Reading a minibinder's interface with a bacterial endonuclease

The starting design is a 63-residue minibinder that rests against a bacterial endonuclease, making most of its contacts through its first helix.

Target sequence: MKYVYLSSQYPITDEIEINDVGIILSEELDQQGRLEVNFLRIGKAFWLESHYFSYFVIEETGDRFEFKICDRCFKLLPTDIHFSGNRLKKDNIITNRPSCKLCRKKKDGVQVSRAEKKEWEAKRPQDYTSFICPICRKNLIVGISKIVLDHDHSNGKVRGWLCESCNTGIGRFDDDPEIVYKAVEWLKKGRK

Starting design: SLESLKRVLRMLQRMLADYETLLADGIRDGDNPRIVPYIRAKVAELRQQVAAQKRAVAEAERQ

Computed backbone of the complex, before any changes:
């Protein structure tokens, strides 16, 4: 399997961008001397002249390498510029975040307004009182367990207070109900 | 063609915006101070390329 990245500005369409990683689908040229390349970010193939892309060795990418592939946008990017260090590895940091800084910034999305945040903070359960998480239904003691004010990143609207575990859990599914629904379908495969 | 020139311009503008974001964040956070000069140079290069491409689009529009 041969991996490439778009190394020159492509004038025919703006669907593909500099540093987009693709896979050569066939080494057979067309009549115009082009190869068919499938770009991972958009899941679509394009016929490209070879001067628009460059080959790279995928095994020579990632942490400790000059270039790393972002796990969100699938661009081949300079590791030390586009990826933050992972603070969980102490002293001689050898790892980087799997997503690039720009993708991580996009995930933050629309922030909660100051007025709405103030309204909901006033409703925050008091420390050392019980709280039932609306998702997992577990009974928690506020202050012993952390609760998080959850919001929709697409519009900044607050959904309410959650336990930290459920907030993290829905975030792992990109806050996307369609992905969560697929996870429900997956779990049902193991049920009787 | 004019449409091709416009597509290139949009691509350059997106790259410039991305690097300007990285520059602003790098200055604000100070996490990687030794790479800020590199990012600043990249921004300057992209600004020159955008300006040149805008001129090419404008010339093509007059024809």
């Amino acid at each position: 399997m041969k991996y490439v990245y778009l190394s020159s500005q492509y004038p025919i369409t703006d669907e593909i961008e500099i540093n987009d990683v693709g896979i050569i689908l066939s080494e057979e040229l067309d009549q115009q001397g082009r190869l068919e390349v499938n770009f991972l970010r958009i899941g679509k193939a394009f016929w490209l002249e070879s001067h628009y892309f460059s080959y790279f060795v995928i095994e020579e990418t990632g942490d400790r390498f000059e270039f790393k592939i972002c796990d969100r946008c699938f661009k081949l990017l300079p590791t030390d510029i586009h990826f933050s260090g992972n603070r969980l590895k102490k002293d001689n940091i050898i790892t980087n975040r799997p997503s690039c800084k720009l993708c991580r910034k996009k995930k933050d999305g629309v922030q909660v307004s100051r007025a709405e945040k103030k309204e909901w903070e006033a409703k925050r359960p008091q420390d050392y009182t019980s709280f039932i998480c609306p998702i997992c239904r577990k009974n928690l003691i506020v202050g012993i367990s952390k609760i998080v004010l959850d919001h929709d990143h697409s519009n900044g609207k607050v959904r309410g207070w959650l336990c930290e575990s459920c907030n993290t859990g829905i975030g792992r599914f990109d806050d996307d109900p369609e992905i969560v629904y697929k996870a429900v379908e997956w779990l049902k495969k193991g049920r009787k | 063609s004019l449409e091709s020139l416009k597509r290139v311009l949009r691509m350059l503008q997106r790259m410039l915006a991305d690097y300007e974001t990285l520059l602003a964040d790098g200055i604000r956070d100070g996490d990687n101070p030794r790479i800020v000069p590199y990012i600043r140079a990249k921004v300057a290069e992209l600004r020159q390329q955008v300006a040149a491409q805008k001129r090419a689009v404008a010339e093509a529009e007059r024809q």

Every structure and outcome here is computed, and none of the estimated effects on binding has been tested by experiment.

The early part of the binder's first helix lies along target loop residues from Q9 to I18. Its later turns meet H82, K101, L102 and K105, which belong to target helices. From the binder's second helix, I35, Y38 and I39 gather around target I81. Each mutant is built on and compared with the working design, meaning the best so far. Changes always refer to the binder.

What does Y19Q do in the first helix?

Result: The modelled interaction gets weaker. Binder Y19 lies against target H82 and hydrogen-bonds to it, whereas the mutant cannot be placed reliably on the target. Glutamine can form hydrogen bonds too, so the missing aromatic ring may be what matters.

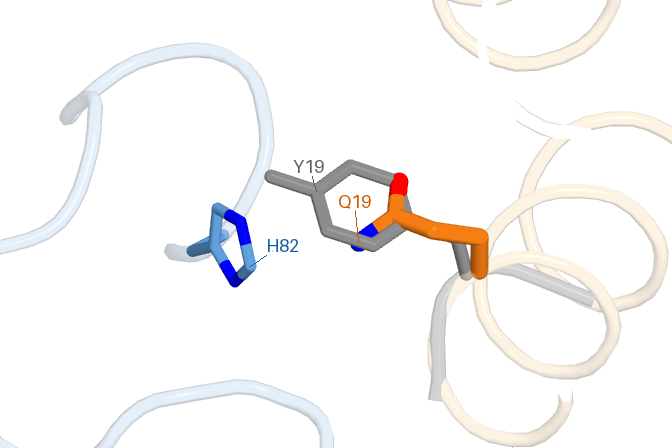
Y19Q is overlaid on the earlier design's pose near target H82, with the old side chain gray, the new one orange and target residues blue. These views use one predicted model apiece and draw its polar contacts as dashes; the text follows the consensus of the predictions, so the two can differ.

How do V8A and R10V fare together, earlier in that helix?

Result: The pair brings a predicted loss. Binder V8 touches target P11, and R10 forms a salt bridge with target D14. The changes trim a nonpolar side chain and remove a positive charge, but the mutant's position is uncertain, and neither change can be blamed alone.

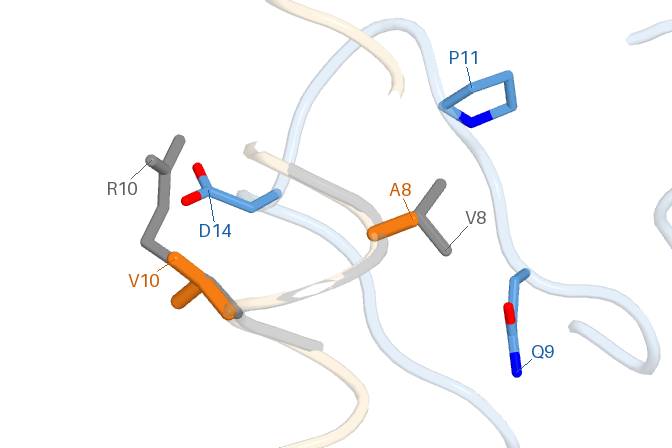
V8A and R10V are laid onto the earlier pose beside target Q9, P11 and D14.

What happens when L12P puts a proline in the first helix?

Result: The mutant scores about level with the working design and is not kept. Binder L12 rests on target Q9, which the proline only grazes. The backbone of binder V8 gains a hydrogen bond to that glutamine, and M11 reaches target E17 and I18, while M15 loses touch with target I18. Proline usually strains a helix, so the new contacts may offset a cost.

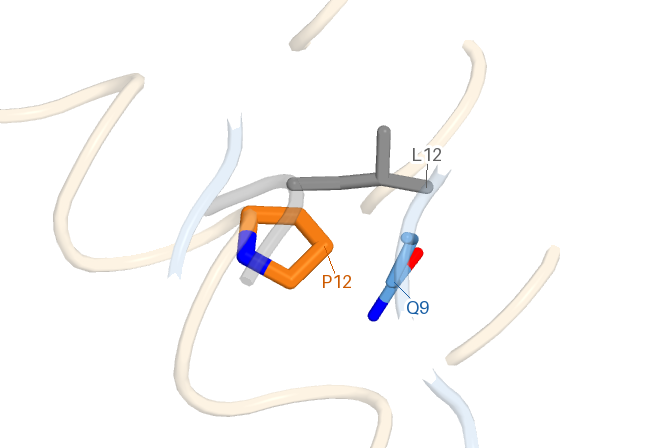
L12P is shown with target Q9.

And R14Y, which trades a charge for a ring in the first helix?

Result: This is a poorer predicted binder. Binder R14 pairs with the negative charge of target E17, a salt bridge that tyrosine cannot make. No dependable arrangement emerges for the mutant, but losing that pairing is a plausible cause.

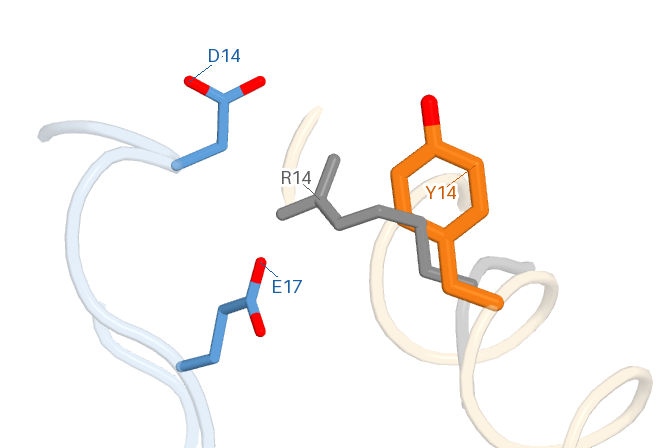
R14Y appears beside target D14 and E17.

Back at position 19, how does Y19L compare?

Result: It scores below the working design, and its placement is unclear. Leucine is hydrophobic, but it has neither the flat ring nor the hydroxyl that tyrosine offers target H82. Nonpolar bulk alone appears insufficient here.

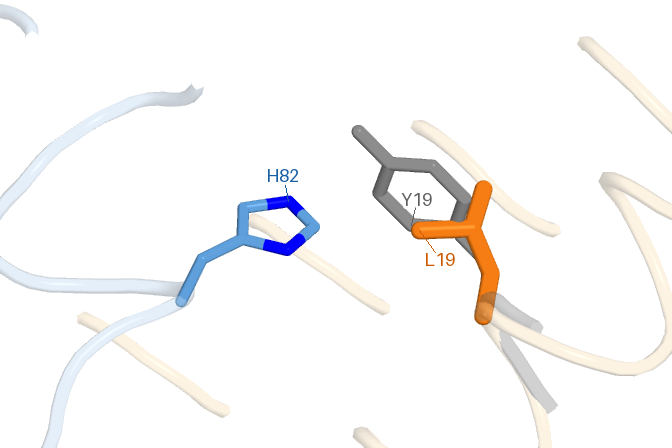
Y19L is drawn next to target H82.

What about a long, charged side chain there, with Y19R?

Result: The modelled interaction weakens, leaving no trustworthy view of the arginine. Although arginine can stack and donate hydrogen bonds, it is flexible and positive. All three replacements suggest that tyrosine's particular shape suits target H82.

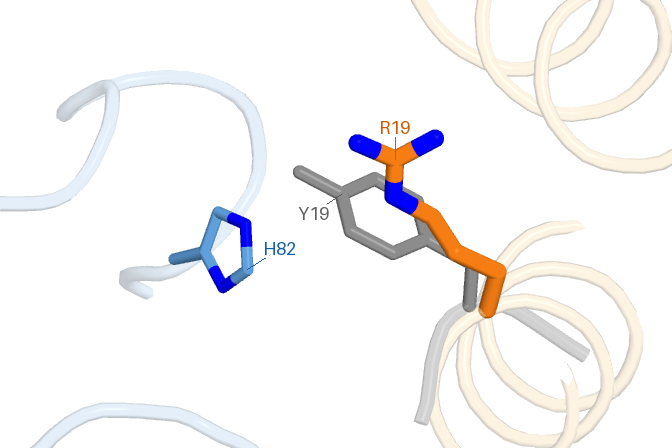
Y19R is superimposed on the earlier pose at target H82.

How does the neighboring position respond to D18I?

Result: The change is a predicted loss. Binder D18 sits against target L102, which might seem a natural partner for isoleucine, yet the mutant finds no well-defined fit. That contact does not explain the outcome.

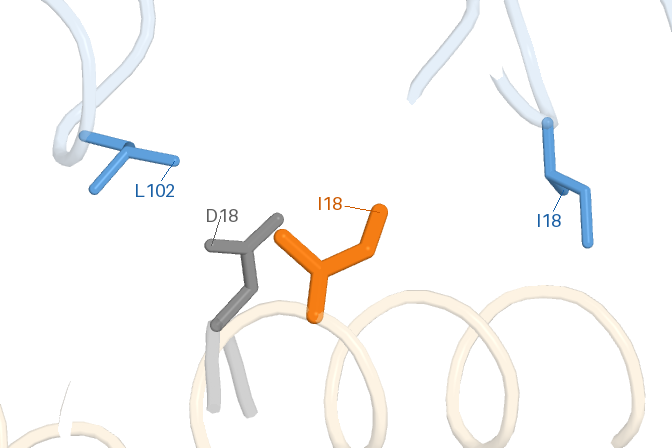
D18I is shown with target I18 and L102.

Where does D18V, with its smaller nonpolar side chain, rank?

Result: It too scores below the working design, with an uncertain position on the target. Valine and isoleucine both remove a charge and branch close to the backbone, which helices tend to disfavor. Either feature could make them less suitable than aspartate beside target L102.

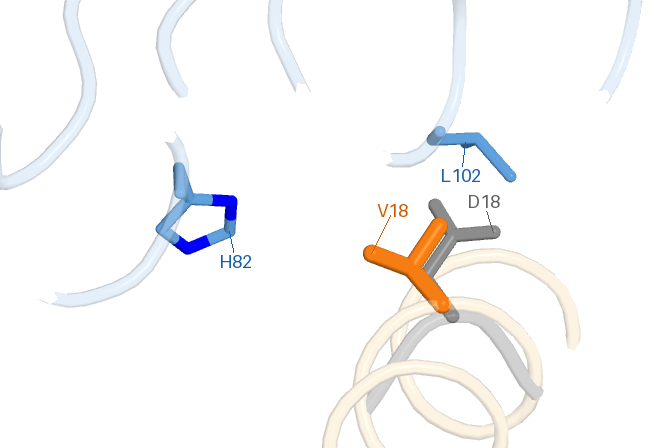
D18V appears with target H82 and L102.

What follows when R7E reverses a charge early in the first helix?

Result: The mutant is a poorer predicted binder. Binder R7 lies across target I12 and T13 and hydrogen-bonds to the backbone of the former. Where the glutamate would sit is unresolved, but it lacks arginine's hydrogen-bond donors and may be repelled by nearby target D14.

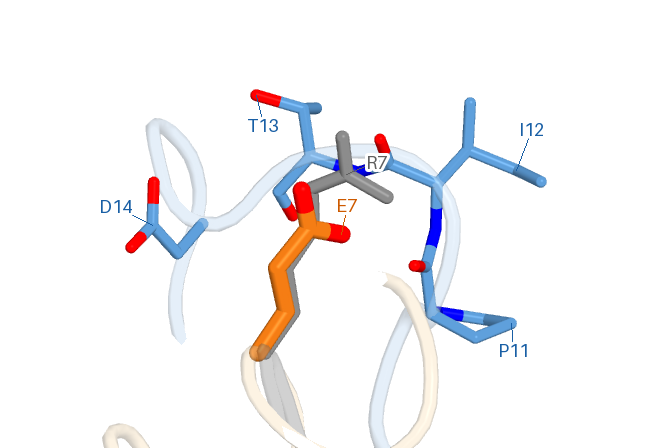
R7E is overlaid on the earlier pose alongside target P11, I12, T13 and D14.

Moving to the second helix, what does I35R do?

Result: Predicted binding is essentially unchanged, so the starting design remains the working design. The arginine preserves isoleucine's contact with target I81 and also meets target D80, forming a salt bridge. The costs of ordering a long side chain and drawing charges away from water may cancel the attraction.

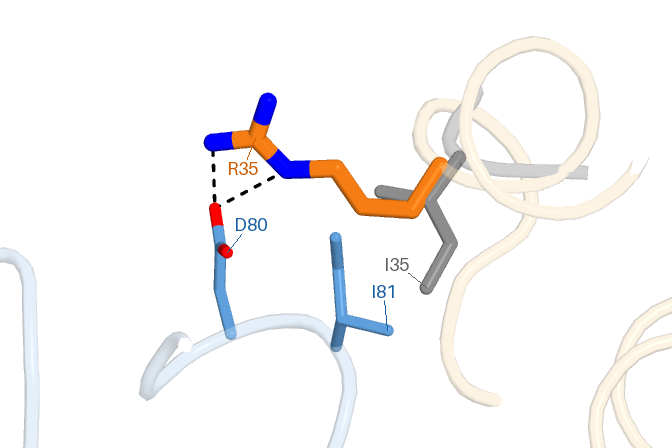
I35R is drawn beside target D80 and I81.

How do S4Q and M15E, both in the first helix, fare as a pair?

Result: The modelled interaction gets much stronger, and this mutant becomes the working design. Binder S4 only brushes target P11, while the longer Q4 settles against it. At position 15, methionine's contact with target I18 gives way to a hydrogen bond from glutamate to target Q9. Binder M11 also picks up a contact with target D14. Both new side chains plausibly improve the fit along the loop, though their contributions cannot be separated here.

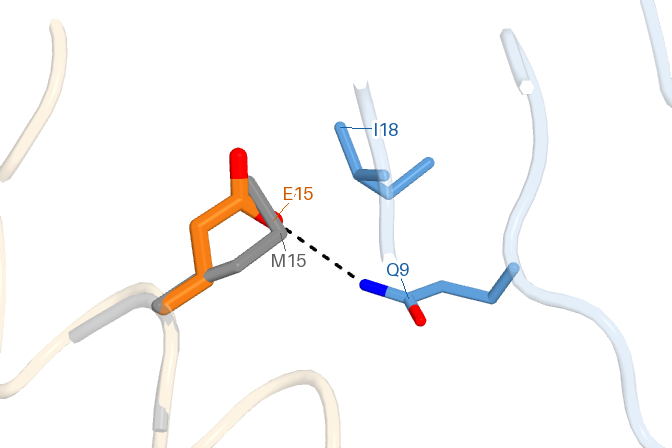
M15E is shown with target Q9 and I18.

What is the effect of P37A in the second helix?

Result: It gives a predicted gain and is carried forward. Neither residue makes lasting contact with the target, and binder L22 loses a contact with target H82, so the interface offers no explanation. Alanine favors helices far more than proline does and may steady the segment facing target I81.

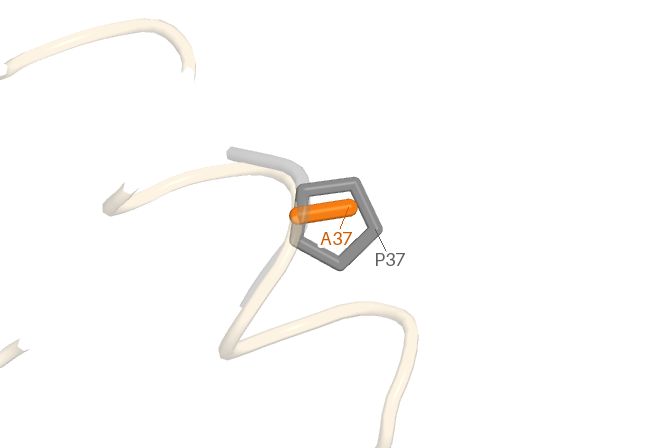
P37A is shown with no target residue near enough to draw.

What happens when M11G removes a side chain from the first helix?

Result: The mutant scores far above the working design and replaces it. Binder M11 leans on target Q9 and D14, whereas G11 hydrogen-bonds to target Q9 through its backbone. Its neighbors add contacts: R7 with target P11, V8 with target Q9 and R14 with target E17. Binder R7 does give up its hydrogen bond to the backbone of target I12. A likely reading is that removing methionine lets the helix sit closer to the loop, outweighing glycine's usual cost to helix stability.

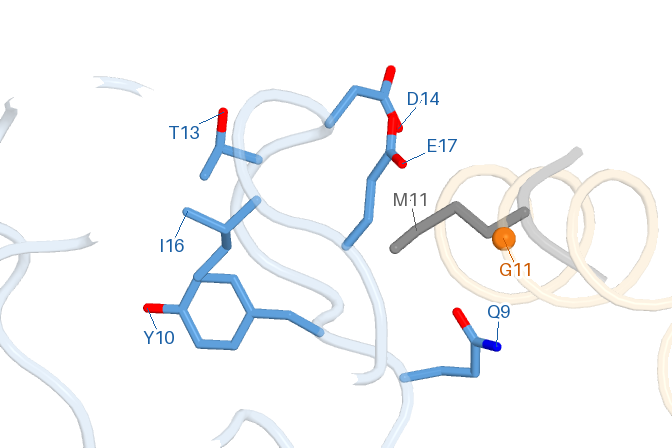
M11G appears among target Q9, Y10, T13, D14, I16 and E17.

On this background, how does R10M combined with Y19Q perform?

Result: The combination is a poorer predicted binder and is set aside. Binder M10 has no persistent target contact in place of arginine's salt bridge to target D14, and binder R7 also loses touch with that aspartate. Binder Q19 retains a hydrogen bond to target H82 but lacks tyrosine's packing. This fits a role for the ring, although either change could contribute.

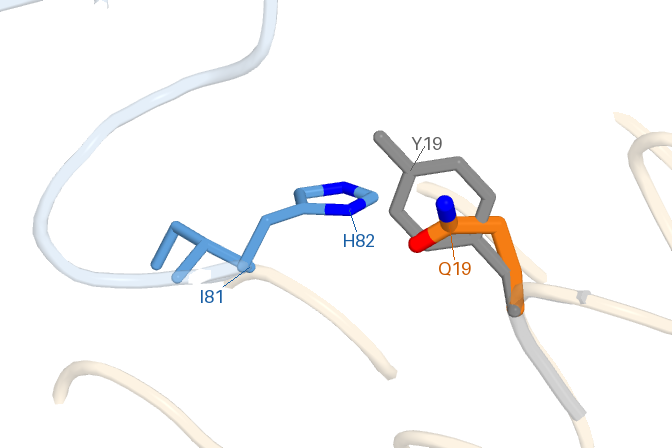
Y19Q is drawn with target I81 and H82.

What does position 10 show when changed alone, to give R10N?

Result: The modelled interaction holds about steady, and the change is not adopted. Asparagine hardly reaches target D14, so the salt bridge disappears, while binder R7 regains its hydrogen bond to the backbone of target I12. The bridge seems dispensable in this design, perhaps because that bond compensates.

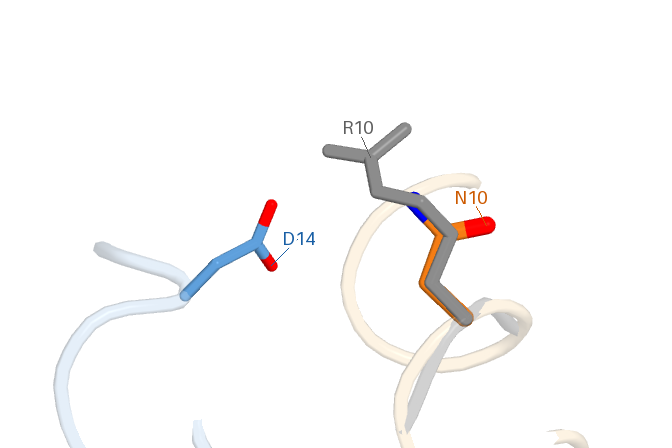
R10N is shown beside target D14.

How do Q4G and I39V, one in each of the first two helices, affect the design?

Result: There is no clear predicted gain or loss, and the working design stands. Binder Q4 rests on target P11 and I39 on target I81, and both contacts become marginal with the smaller residues. Neither looks essential here. That hints that M15E matters more than S4Q in their shared gain, though no mutant isolates it.

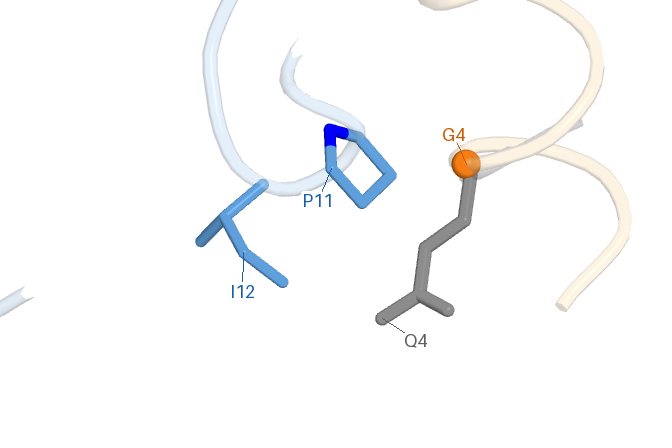
Q4G appears next to target P11 and I12.

What comes of Y38K in the second helix?

Result: The mutant scores about the same and is not carried forward. Lysine keeps the contact that tyrosine makes with target I81, presumably through its hydrocarbon stem, and adds a salt bridge to target D80. As with I35R, pairing with that aspartate brings no evident predicted benefit.

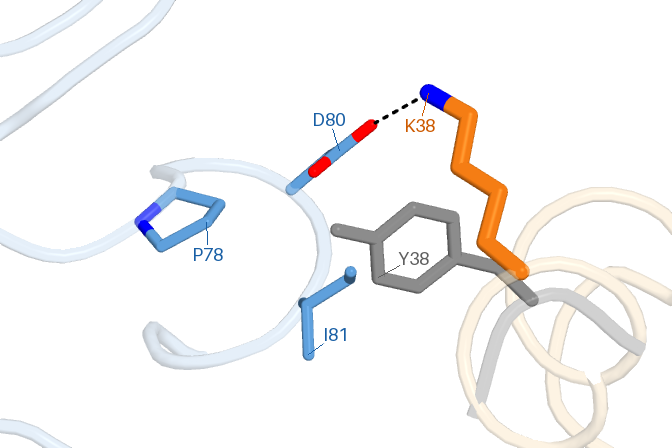
Y38K is drawn with target P78, D80 and I81.

The best design in the series carries S4Q, M11G, M15E and P37A. It is a far better predicted binder than the start, and its interface is modelled with confidence.

Final design: SLEQLKRVLRGLQRELADYETLLADGIRDGDNPRIVAYIRAKVAELRQQVAAQKRAVAEAERQ

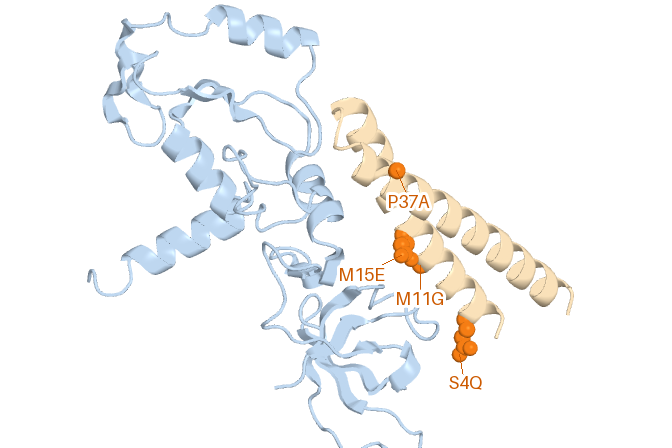
The whole final complex shows the target in pale blue and the binder in pale orange, with side chains that differ from the start as orange spheres.

For this target, the predictions favor a first helix that fits closely along the loop from target Q9 to I18. Glycine is preferred to methionine at binder position 11, where the backbone bonds to target Q9. Glutamate at 15, favored in combination with glutamine at 4, bonds to the same residue and also touches target I18 in the final model. Arginine suits position 7, which now bonds to the backbone of target P11, and position 14, opposite target E17. Farther along, the models prefer aspartate at 18 beside target L102 and tyrosine at 19 against target H82.

The second helix is more forgiving: alanine is favored over proline at 37, while 35 and 38 each accept a long positive side chain that still touches target I81. Added salt bridges to target D80 offer no clear predicted advantage, and position 10 tolerates asparagine. The choices the predictions discourage are a negative charge at 7, methionine's bulk at 11, tyrosine at 14, isoleucine or valine at 18, and giving up the tyrosine at 19.